The target is a PTS EIIA type-2 domain-containing protein from an uncultured bacterium.

Target sequence: MGSKKRVFEQAGVLFEAHLGLARSVIFDSLFAREKLGSTGLGQGVAIPHGRIKGLKQAAGAFMRLASPVPFDSPDGRPVNLLFILLVPEQATEEHLQILSELAQRFSDRAFRENLQQASDVTAVISLFQA

Starting antibody Fv, with VH and VL each numbered sequentially: VH: EVQLVESGGGLIQPGGSLRLSCAASGFKIPHYEMSWVRQAPGKGLEWVSVIDVEGYIFYADSVKGRFTISRDNSKNTLYLQMSSLRAEDTAVYYCARDNILFIDYWGQGTMVTVSS VL: DIQMTQSPFTLSASVGDRVTITCRASQSIGSSLNWYQQKPGKAPKLLIYAADELQSGVPSRFSGSESGTDFTLTISSLQPEDFATYYCQQKTLRSGTFGQGTKVEIK

Backbone model:
């Protein structure tokens, strides 16, 4: 994974495969939001997000990259932990609450370190459910 | 070079209204979170309000309902409309460029004095 | 609703002293704590973010650490330009709470 755009392309493929959403719609929404300003949180983490027409419920996907990619994060560090969040177009305060909770979880050094060291999908799911 | 220049401070009576401005240069305001932070004379720093890149707005409880943050992207300017001013609102008001980790640039501040 | 309690409020020290300032959060905030320096008549300047990350251009005599909800700013050998007021800040996605400040004065 060599770039921010490539990451968003991969996210589009992932959501299309699991939810049937058109990958180009997902890419365009994530990229349009990113153009407003980076969704990088620092500390190697980003929460790319976007509004999707026709989506009925918020959907998320976690990605851990083998090689970190430049993300224009506030601390200048490249990103390898991403949580991609898609929300319904009419979402309001639920969207903000979800983002706030995710940012708070990622602010915890132990949580980030455990995500980096998790060996399989079950371990990752357990960390988010804890 | 990033610069933030506040203006519009002054002396105002309790209950009055005042509008602060912050002219930005070296960057485009809509691409950053922008905050107001205030400091009463001889006291510490107090966060007041923020507007994020998506346009969502948040206020400290002490000013909610009385202050309104806004921006004019064509003028690259941030505003703070203050109303129902109280003596405890007396402070230097700083304009700040913000992000999730820290505040990276501050203006020099503009003084607001609320006194009878 | 997070309270940040800073101590001491005032500290007298000599050039060359090791200075330690503490900040306690009323609840867990992870590593989301910054330290700022402010000189009279000037805007604050960021020193440390994310509890222990040194901002670019800040001298290495400044360091930060955390233990639970307790956070520490250390100046290993105080210099004349370090006499200032220091603030911790808990930083969130949308807001931030500052401590009351610690004034470091010449002894």
């Amino acid at each position: 994974m060599g770039s921010k755009k490539r990451v968003f392309e991969q996210a589009g493929v992932l959501f299309e495969a699991h939810l049937g959403l058109a990958r180009s719609v997902i890419f365009d929404s994530l990229f349009a939001r990113e153009k407003l300003g980076s969704t990088g949180l620092g500390q190697g983490v980003a929460i790319p997000h976007g509004r999707i027409k026709g989506l009925k419920q918020a959907a998320g996907a976690f990605m851990r990259l083998a090689s970190p990619v430049p993300f224009d994060s506030p601390d200048g560090r490249p990103v390898n932990l991403l949580f991609i969040l898609l929300v319904p177009e009419q979402a309001t305060e639920e969207h903000l609450q979800i983002l706030s909770e995710l940012a708070q979880r990622f602010s915890d050094r132990a949580f980030r370190e455990n995500l980096q060291q998790a060996s399989d999908v079950t371990a990752v799911i357990s960390l988010f459910q804890a | 070079e990033v610069q933030l220049v506040e203006s519009g401070g002054g002396l105002i009576q309790p209950g009055g209204s005042l509008r602060l401005s912050c002219a930005a240069s070296g960057f485009k305001i809509p691409h950053y979170e922008m905050s107001w932070v205030r400091q009463a004379p001889g006291k510490g720093l107090e966060w007041v309000s923020v507007i994020d890149v998506e346009g969502y707005i948040f206020y400290a409880d002490s000013v909610k309902g009385r202050f309104t943050i806004s921006r004019d992207n064509s003028k690259n300017t941030l505003y703070l409309q203050m109303s129902s001013l109280r003596a405890e609102d007396t402070a230097v008001y700083y304009c700040a460029r913000d992000n999730i980790l820290f505040i990276d640039y501050w203006g020099q501040g503009t003084m607001v004095t609320v006194s009878s | 609703d997070i309270q940040m309690t800073q101590s001491p409020f005032t500290l007298s020290a000599s050039v060359g002293d090791r200075v330690t300032i503490t900040c306690r959060a009323s609840q867990s905030i992870g590593s989301s704590l910054n330290w700022y320096q402010q000189k009279p008549g000037k805007a604050p300047k960021l020193l440390i973010y994310a509890a222990d990350e040194l901002q670019s251009g800040v001298p290495s005599r400044f360091s930060g650490s955390e233990s639970g909800t307790d956070f520490t700013l250390t100046i290993s050998s105080l210099q004349p330009e370090d006499f200032a007021t220091y603030y911790c800040q808990q930083k969130t996605l949308r807001s931030g709470t500052f401590g009351q400040g610690t004034k470091v004065e010449i002894k």

Every structure and binding effect described here is a computed prediction, not a measurement.

## VL position 32

What happens with VL S32→N, in CDR-L1? The mutation is predicted to be severely damaging. The serine only grazes target S107, yet with asparagine the complex cannot be modelled confidently. There may be little room here for a larger side chain. The starting design remains the incumbent.

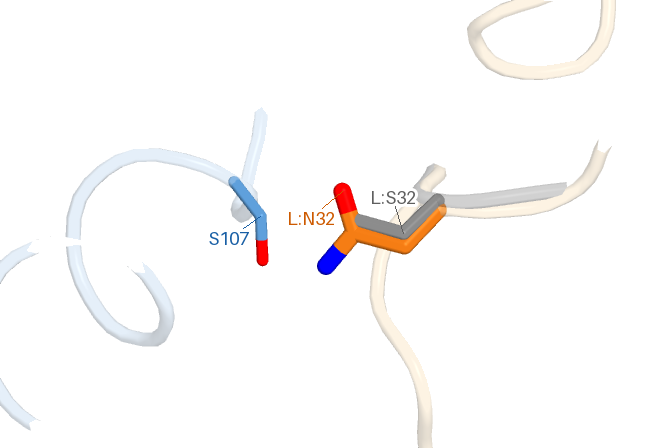
VL S32→N near target S107, overlaid on the earlier design's pose, with the old side chain gray, the new one orange and the target residue blue. Only one of the repeated predictions is pictured each time, with dashes for its possible hydrogen bonds; the description keeps to bonds found in a majority of the models.

## VH position 99

How much does one extra methylene matter in VH N99→Q? The predicted effect is strongly damaging. This CDR-H3 asparagine rests against target P74. Glutamine keeps the amide and extends its reach, but the mutant has no reliable binding pose, so its contacts cannot explain the result.

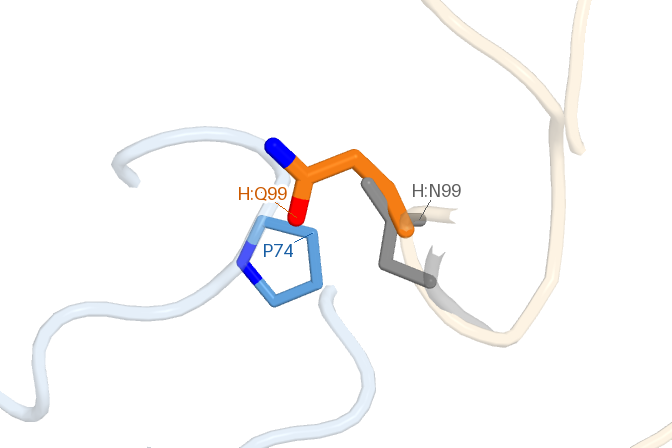
VH N99→Q beside target P74.

## VH position 100

What about putting a charge in CDR-H3, with VH I100→K? This is predicted to be advantageous, and the mutant becomes the incumbent. Isoleucine packs against target L41. Lysine preserves that contact and adds a hydrogen bond to the backbone of target S38. Its hydrocarbon stem and amino tip seem to suit a loop offering both a greasy side chain and backbone carbonyls. Elsewhere, VL S32 gains a hydrogen bond to target S107, and VL L93 meets target A103.

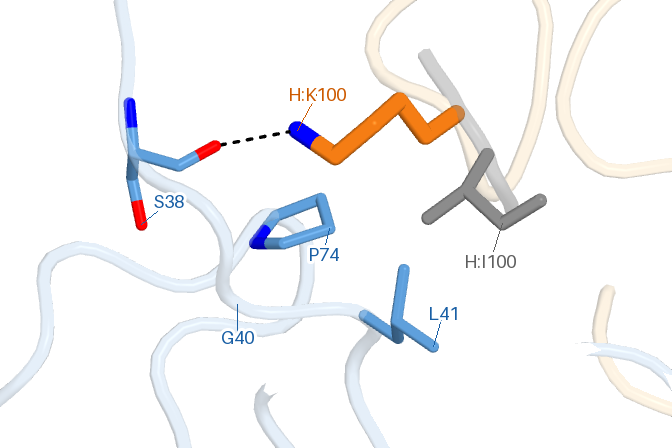
VH I100→K with target S38, G40, L41 and P74.

## VL position 30

How does VL G30→R fare in CDR-L1? It is predicted to be damaging. Glycine skims target S107 and D108, while arginine lies against target Q104, R105 and D108, forming a salt bridge with D108 but approaching the positive R105.

Although VL I29 gains a backbone hydrogen bond to target Q104, the mutant loses the links from VL S31 to target S107, VL E66 to target R109 and VH L101 to target D75. Those losses and the repulsion plausibly outweigh the gains.

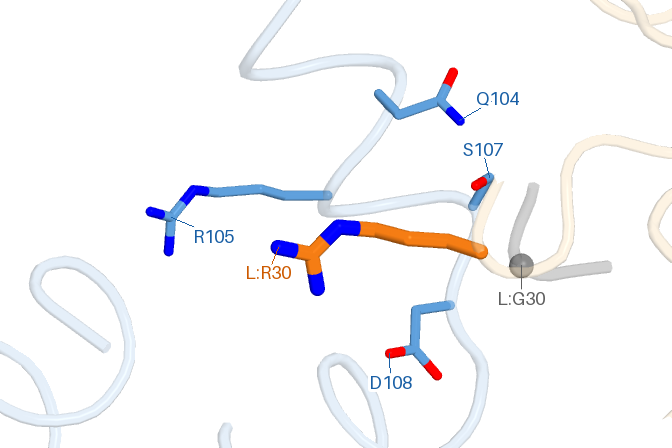
VL G30→R with target Q104, R105, S107 and D108.

## VH 30 and VL 31

What if VH P30→G in CDR-H1 accompanies VL S31→K in CDR-L1? Together they are predicted to be highly damaging. Proline and glycine both just brush target L36. The lysine keeps a backbone hydrogen bond to target S107 and packs there, but brings its charge near target R109, which may repel it.

New hydrogen bonds form to target G40 and Q104, while those from VH H31 and VL S32 disappear. The pair alone cannot tell us how the cost divides.

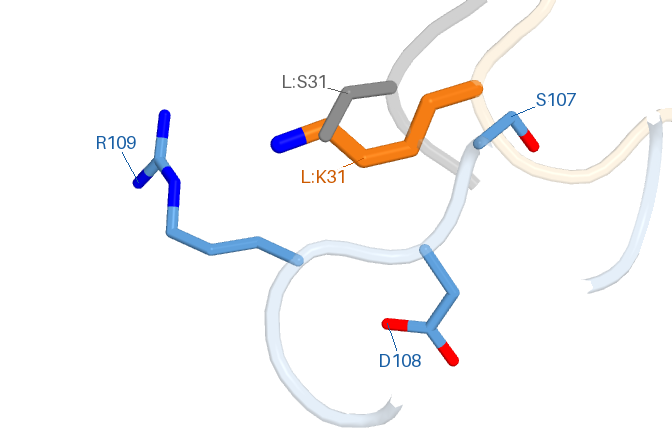
VL S31→K with target S107, D108 and R109.

## VH 31 and VL 53

Where do VH H31→I in CDR-H1 and VL E53→N in CDR-L2 take the design? The combination is predicted to be damaging. Histidine donates a hydrogen bond to the backbone of target L36, which isoleucine's side chain cannot do. In VL, a salt bridge with target R77 gives way to hydrogen bonds with target Q43 and R77. Either exchange could matter, as could VH K100 losing contact with target L41.

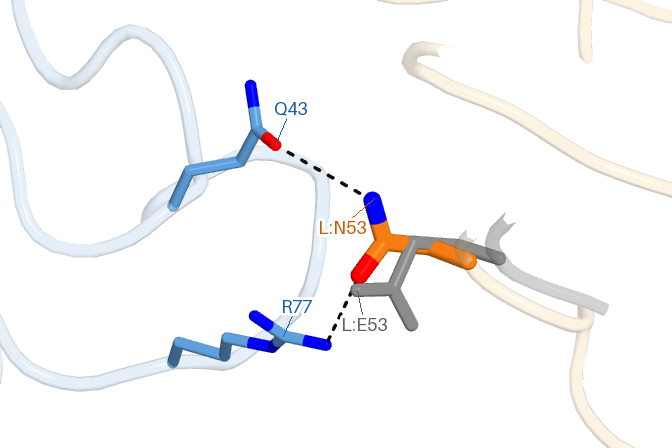
VL E53→N with target Q43 and R77.

## VH 31 and VL 30

And if VH H31→I is paired with VL G30→R? This mutant is predicted to be severely damaging. The incumbent's histidine bonds to target L36 and its glycine sits lightly by target S107 and D108, but the replacements yield no trustworthy pose. The result is worse than with arginine alone, suggesting that isoleucine adds a cost here.

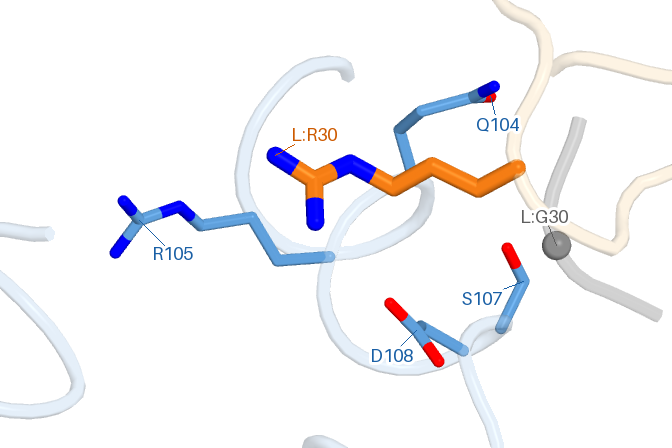
VL G30→R among target Q104, R105, S107 and D108.

## VL position 31

What does VL S31→K do by itself? Strongly damaging is the prediction. Serine's backbone bonds to that of target S107, whereas the lysine mutant cannot be placed with confidence. The mutation is therefore costly without VH P30→G, perhaps through the approach to target R109 seen in that pair.

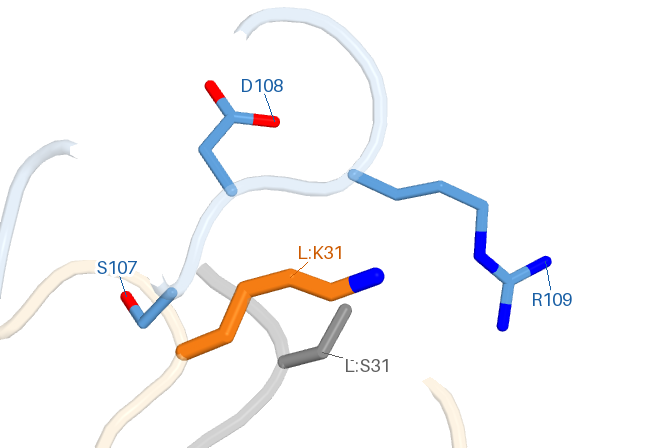
VL S31→K near target S107, D108 and R109.

## VL 31 and VL 49

How about the opposite charge, VL S31→E, together with the framework mutation VL Y49→N? The pair is predicted to be highly damaging. Glutamate retains the backbone bond to target S107 and forms salt bridges with target R109 and R112, but VL E66 loses its own bridge to R109.

Meanwhile, asparagine gives up the tyrosine's packing against target D75, and VH L101 also leaves D75 while gaining contact with target L41. New salt bridges apparently do not repay these losses, though neither mutation is tested alone.

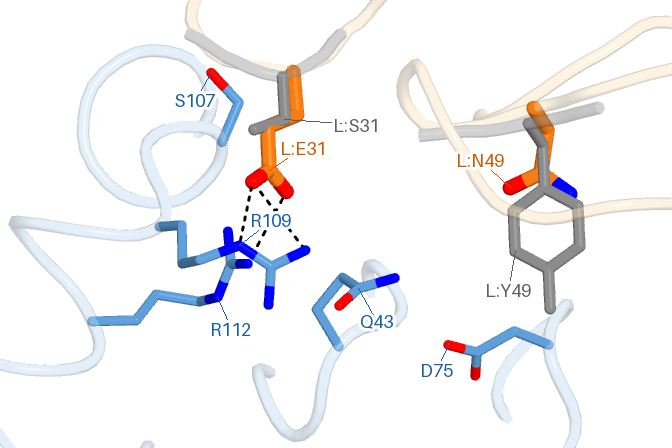
VL S31→E and VL Y49→N with target Q43, D75, S107, R109 and R112.

## VH 31 and VL 94

What follows from VH H31→F with VL R94→G in CDR-L3? A strongly damaging effect is predicted. Phenylalanine leans on target L36 but cannot supply histidine's hydrogen bond. The arginine only skirts target L96, L99 and S100, and glycine makes no lasting contact, though it might loosen the loop. VH K100 also leaves target L41 and nears the like charge of target R33.

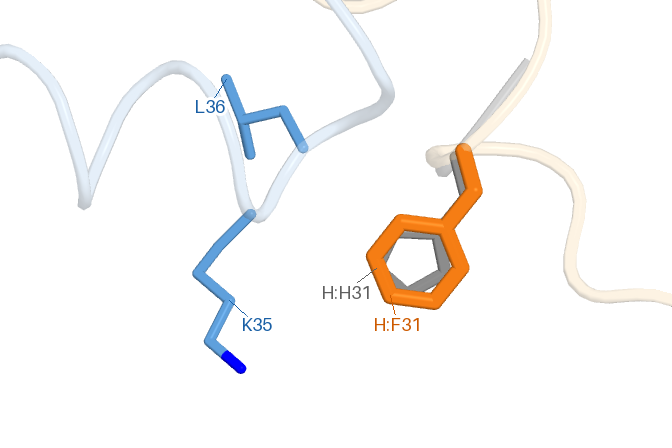
VH H31→F beside target K35 and L36.

## Another pairing at VH 31 and VL 94

What of VH H31→K with VL R94→T? These mutations are predicted to be damaging. Lysine bonds to the backbone of target K35 in place of L36, while threonine loses arginine's faint contacts with the target helix. VH K100 again sits near target R33. The contacts do not settle which mutation is responsible.

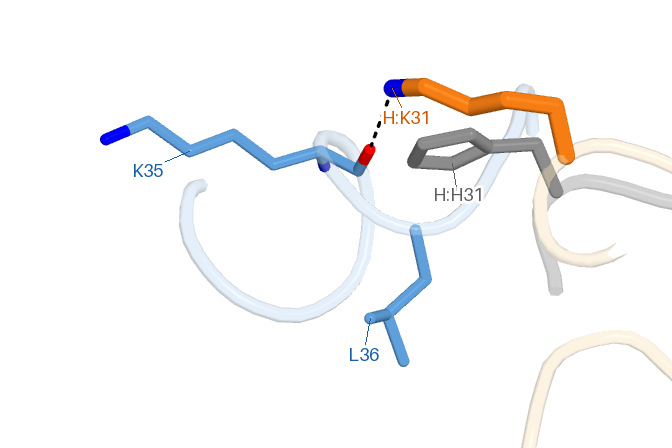
VH H31→K beside target K35 and L36.

## Back to VL position 32

How does VL S32→N behave now that VH K100 is present? It is predicted to be damaging. In this incumbent, serine hydrogen-bonds to target S107, which asparagine hardly contacts, and the mutant also loses the packing of VH K100 against target L41. Both backgrounds thus favor the small hydroxyl side chain over the amide.

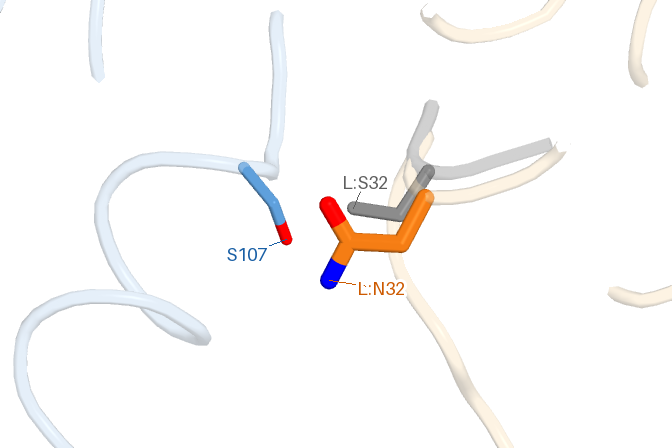
VL S32→N next to target S107.

## VH 54 and VL 52

What comes of VH E54→G in CDR-H2 with VL D52→N in CDR-L2? The change is predicted to be severely damaging. Glutamate forms a salt bridge with target R33 and a hydrogen bond with target H49, and aspartate pairs with target R109. Without these acids no dependable pose emerges, suggesting that at least one helps anchor the antibody.

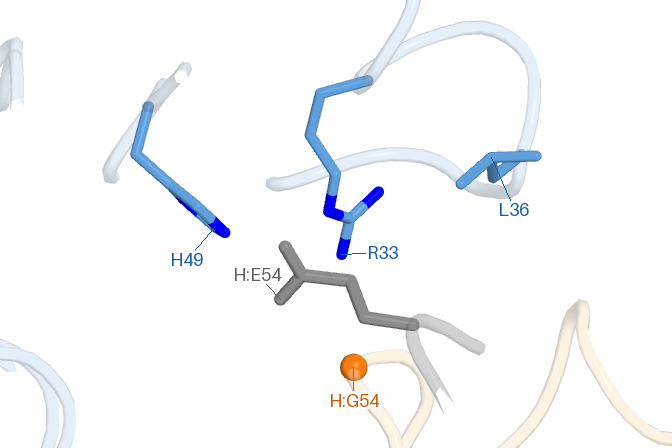
VH E54→G with target R33, L36 and H49.

## VH position 101

What does another CDR-H3 lysine do, in VH L101→K? This one is predicted to be highly damaging. Leucine nestles against target P74 and D75, while the mutant's placement is uncertain. Despite the nearby acid, this spot may prefer a nonpolar side chain, or resist a second positive charge beside VH K100.

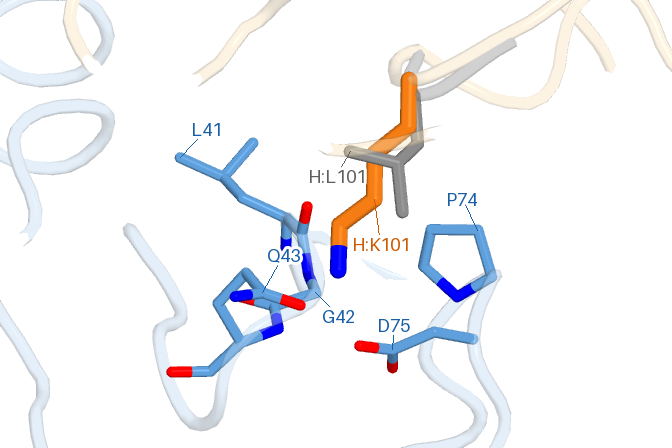
VH L101→K overlaid on the earlier design's pose, with target L41, G42, Q43, P74 and D75.

## VH 31 and VH 99

What happens when VH H31→K joins VH N99→Q? The pair is predicted to be advantageous, and both mutations enter the incumbent. Lysine moves the hydrogen bond from the backbone of target L36 to that of K35, and glutamine keeps asparagine's packing against target P74.

Around them, VH K100 gains a bond to the backbone of target G40, VH F102 meets target P74, and the VL I29 backbone bonds to target Q104. VH L101 releases target P74 and D75, and VL S32 loses its bond to target S107. Each mutation appears earlier in a damaging mutant, so the benefit probably depends on context, and neither can take sole credit.

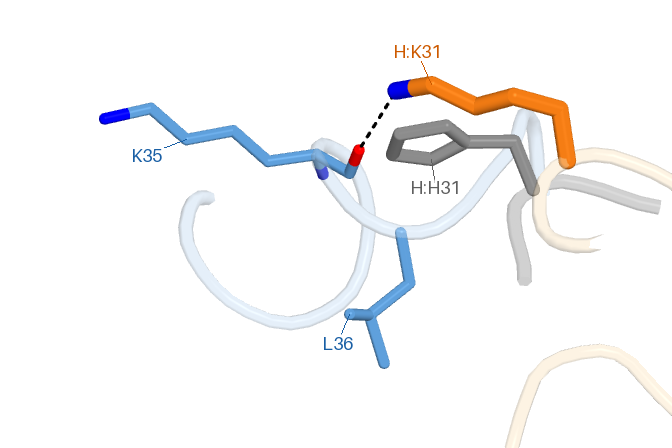
VH H31→K with target K35 and L36.

## The resulting design

The best design carries VH H31→K, N99→Q and I100→K, and is predicted to be far better than the start, with a confidently modelled interface.

Final sequence: VH: EVQLVESGGGLIQPGGSLRLSCAASGFKIPKYEMSWVRQAPGKGLEWVSVIDVEGYIFYADSVKGRFTISRDNSKNTLYLQMSSLRAEDTAVYYCARDQKLFIDYWGQGTMVTVSS VL: DIQMTQSPFTLSASVGDRVTITCRASQSIGSSLNWYQQKPGKAPKLLIYAADELQSGVPSRFSGSESGTDFTLTISSLQPEDFATYYCQQKTLRSGTFGQGTKVEIK

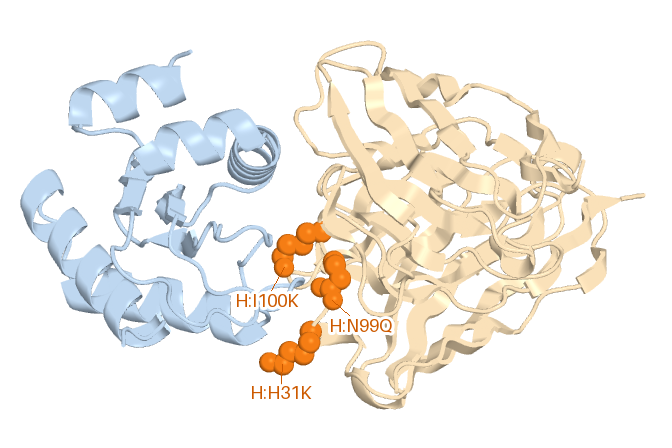
The whole final complex, with the target pale blue, the binder pale orange and the side chains that differ from the start as orange spheres.

So what does this target want? The predictions favor acids facing its arginines: VH E54 at target R33, VL E53 at target R77, and VL D52 and E66 at target R109. They favor long hydrogen-bond donors reaching its backbone, with VH K100 at target S38 and G40 and, alongside VH Q99, VH K31 at target K35.

Packing comes from VH Q99 and F102 at target P74 and the aromatic VL Y49 at target D75. VH Y56 and VL L93, never mutated, supply hydrophobic contact along the target helix from H95 to A103.

The predictions also favor keeping VL positions 30 to 32 small and VH 101 as leucine. They argue against positive charges near target R105 and R109, nonpolar replacements at VH 31 in the pairings tried, and new contacts bought at the expense of established ones.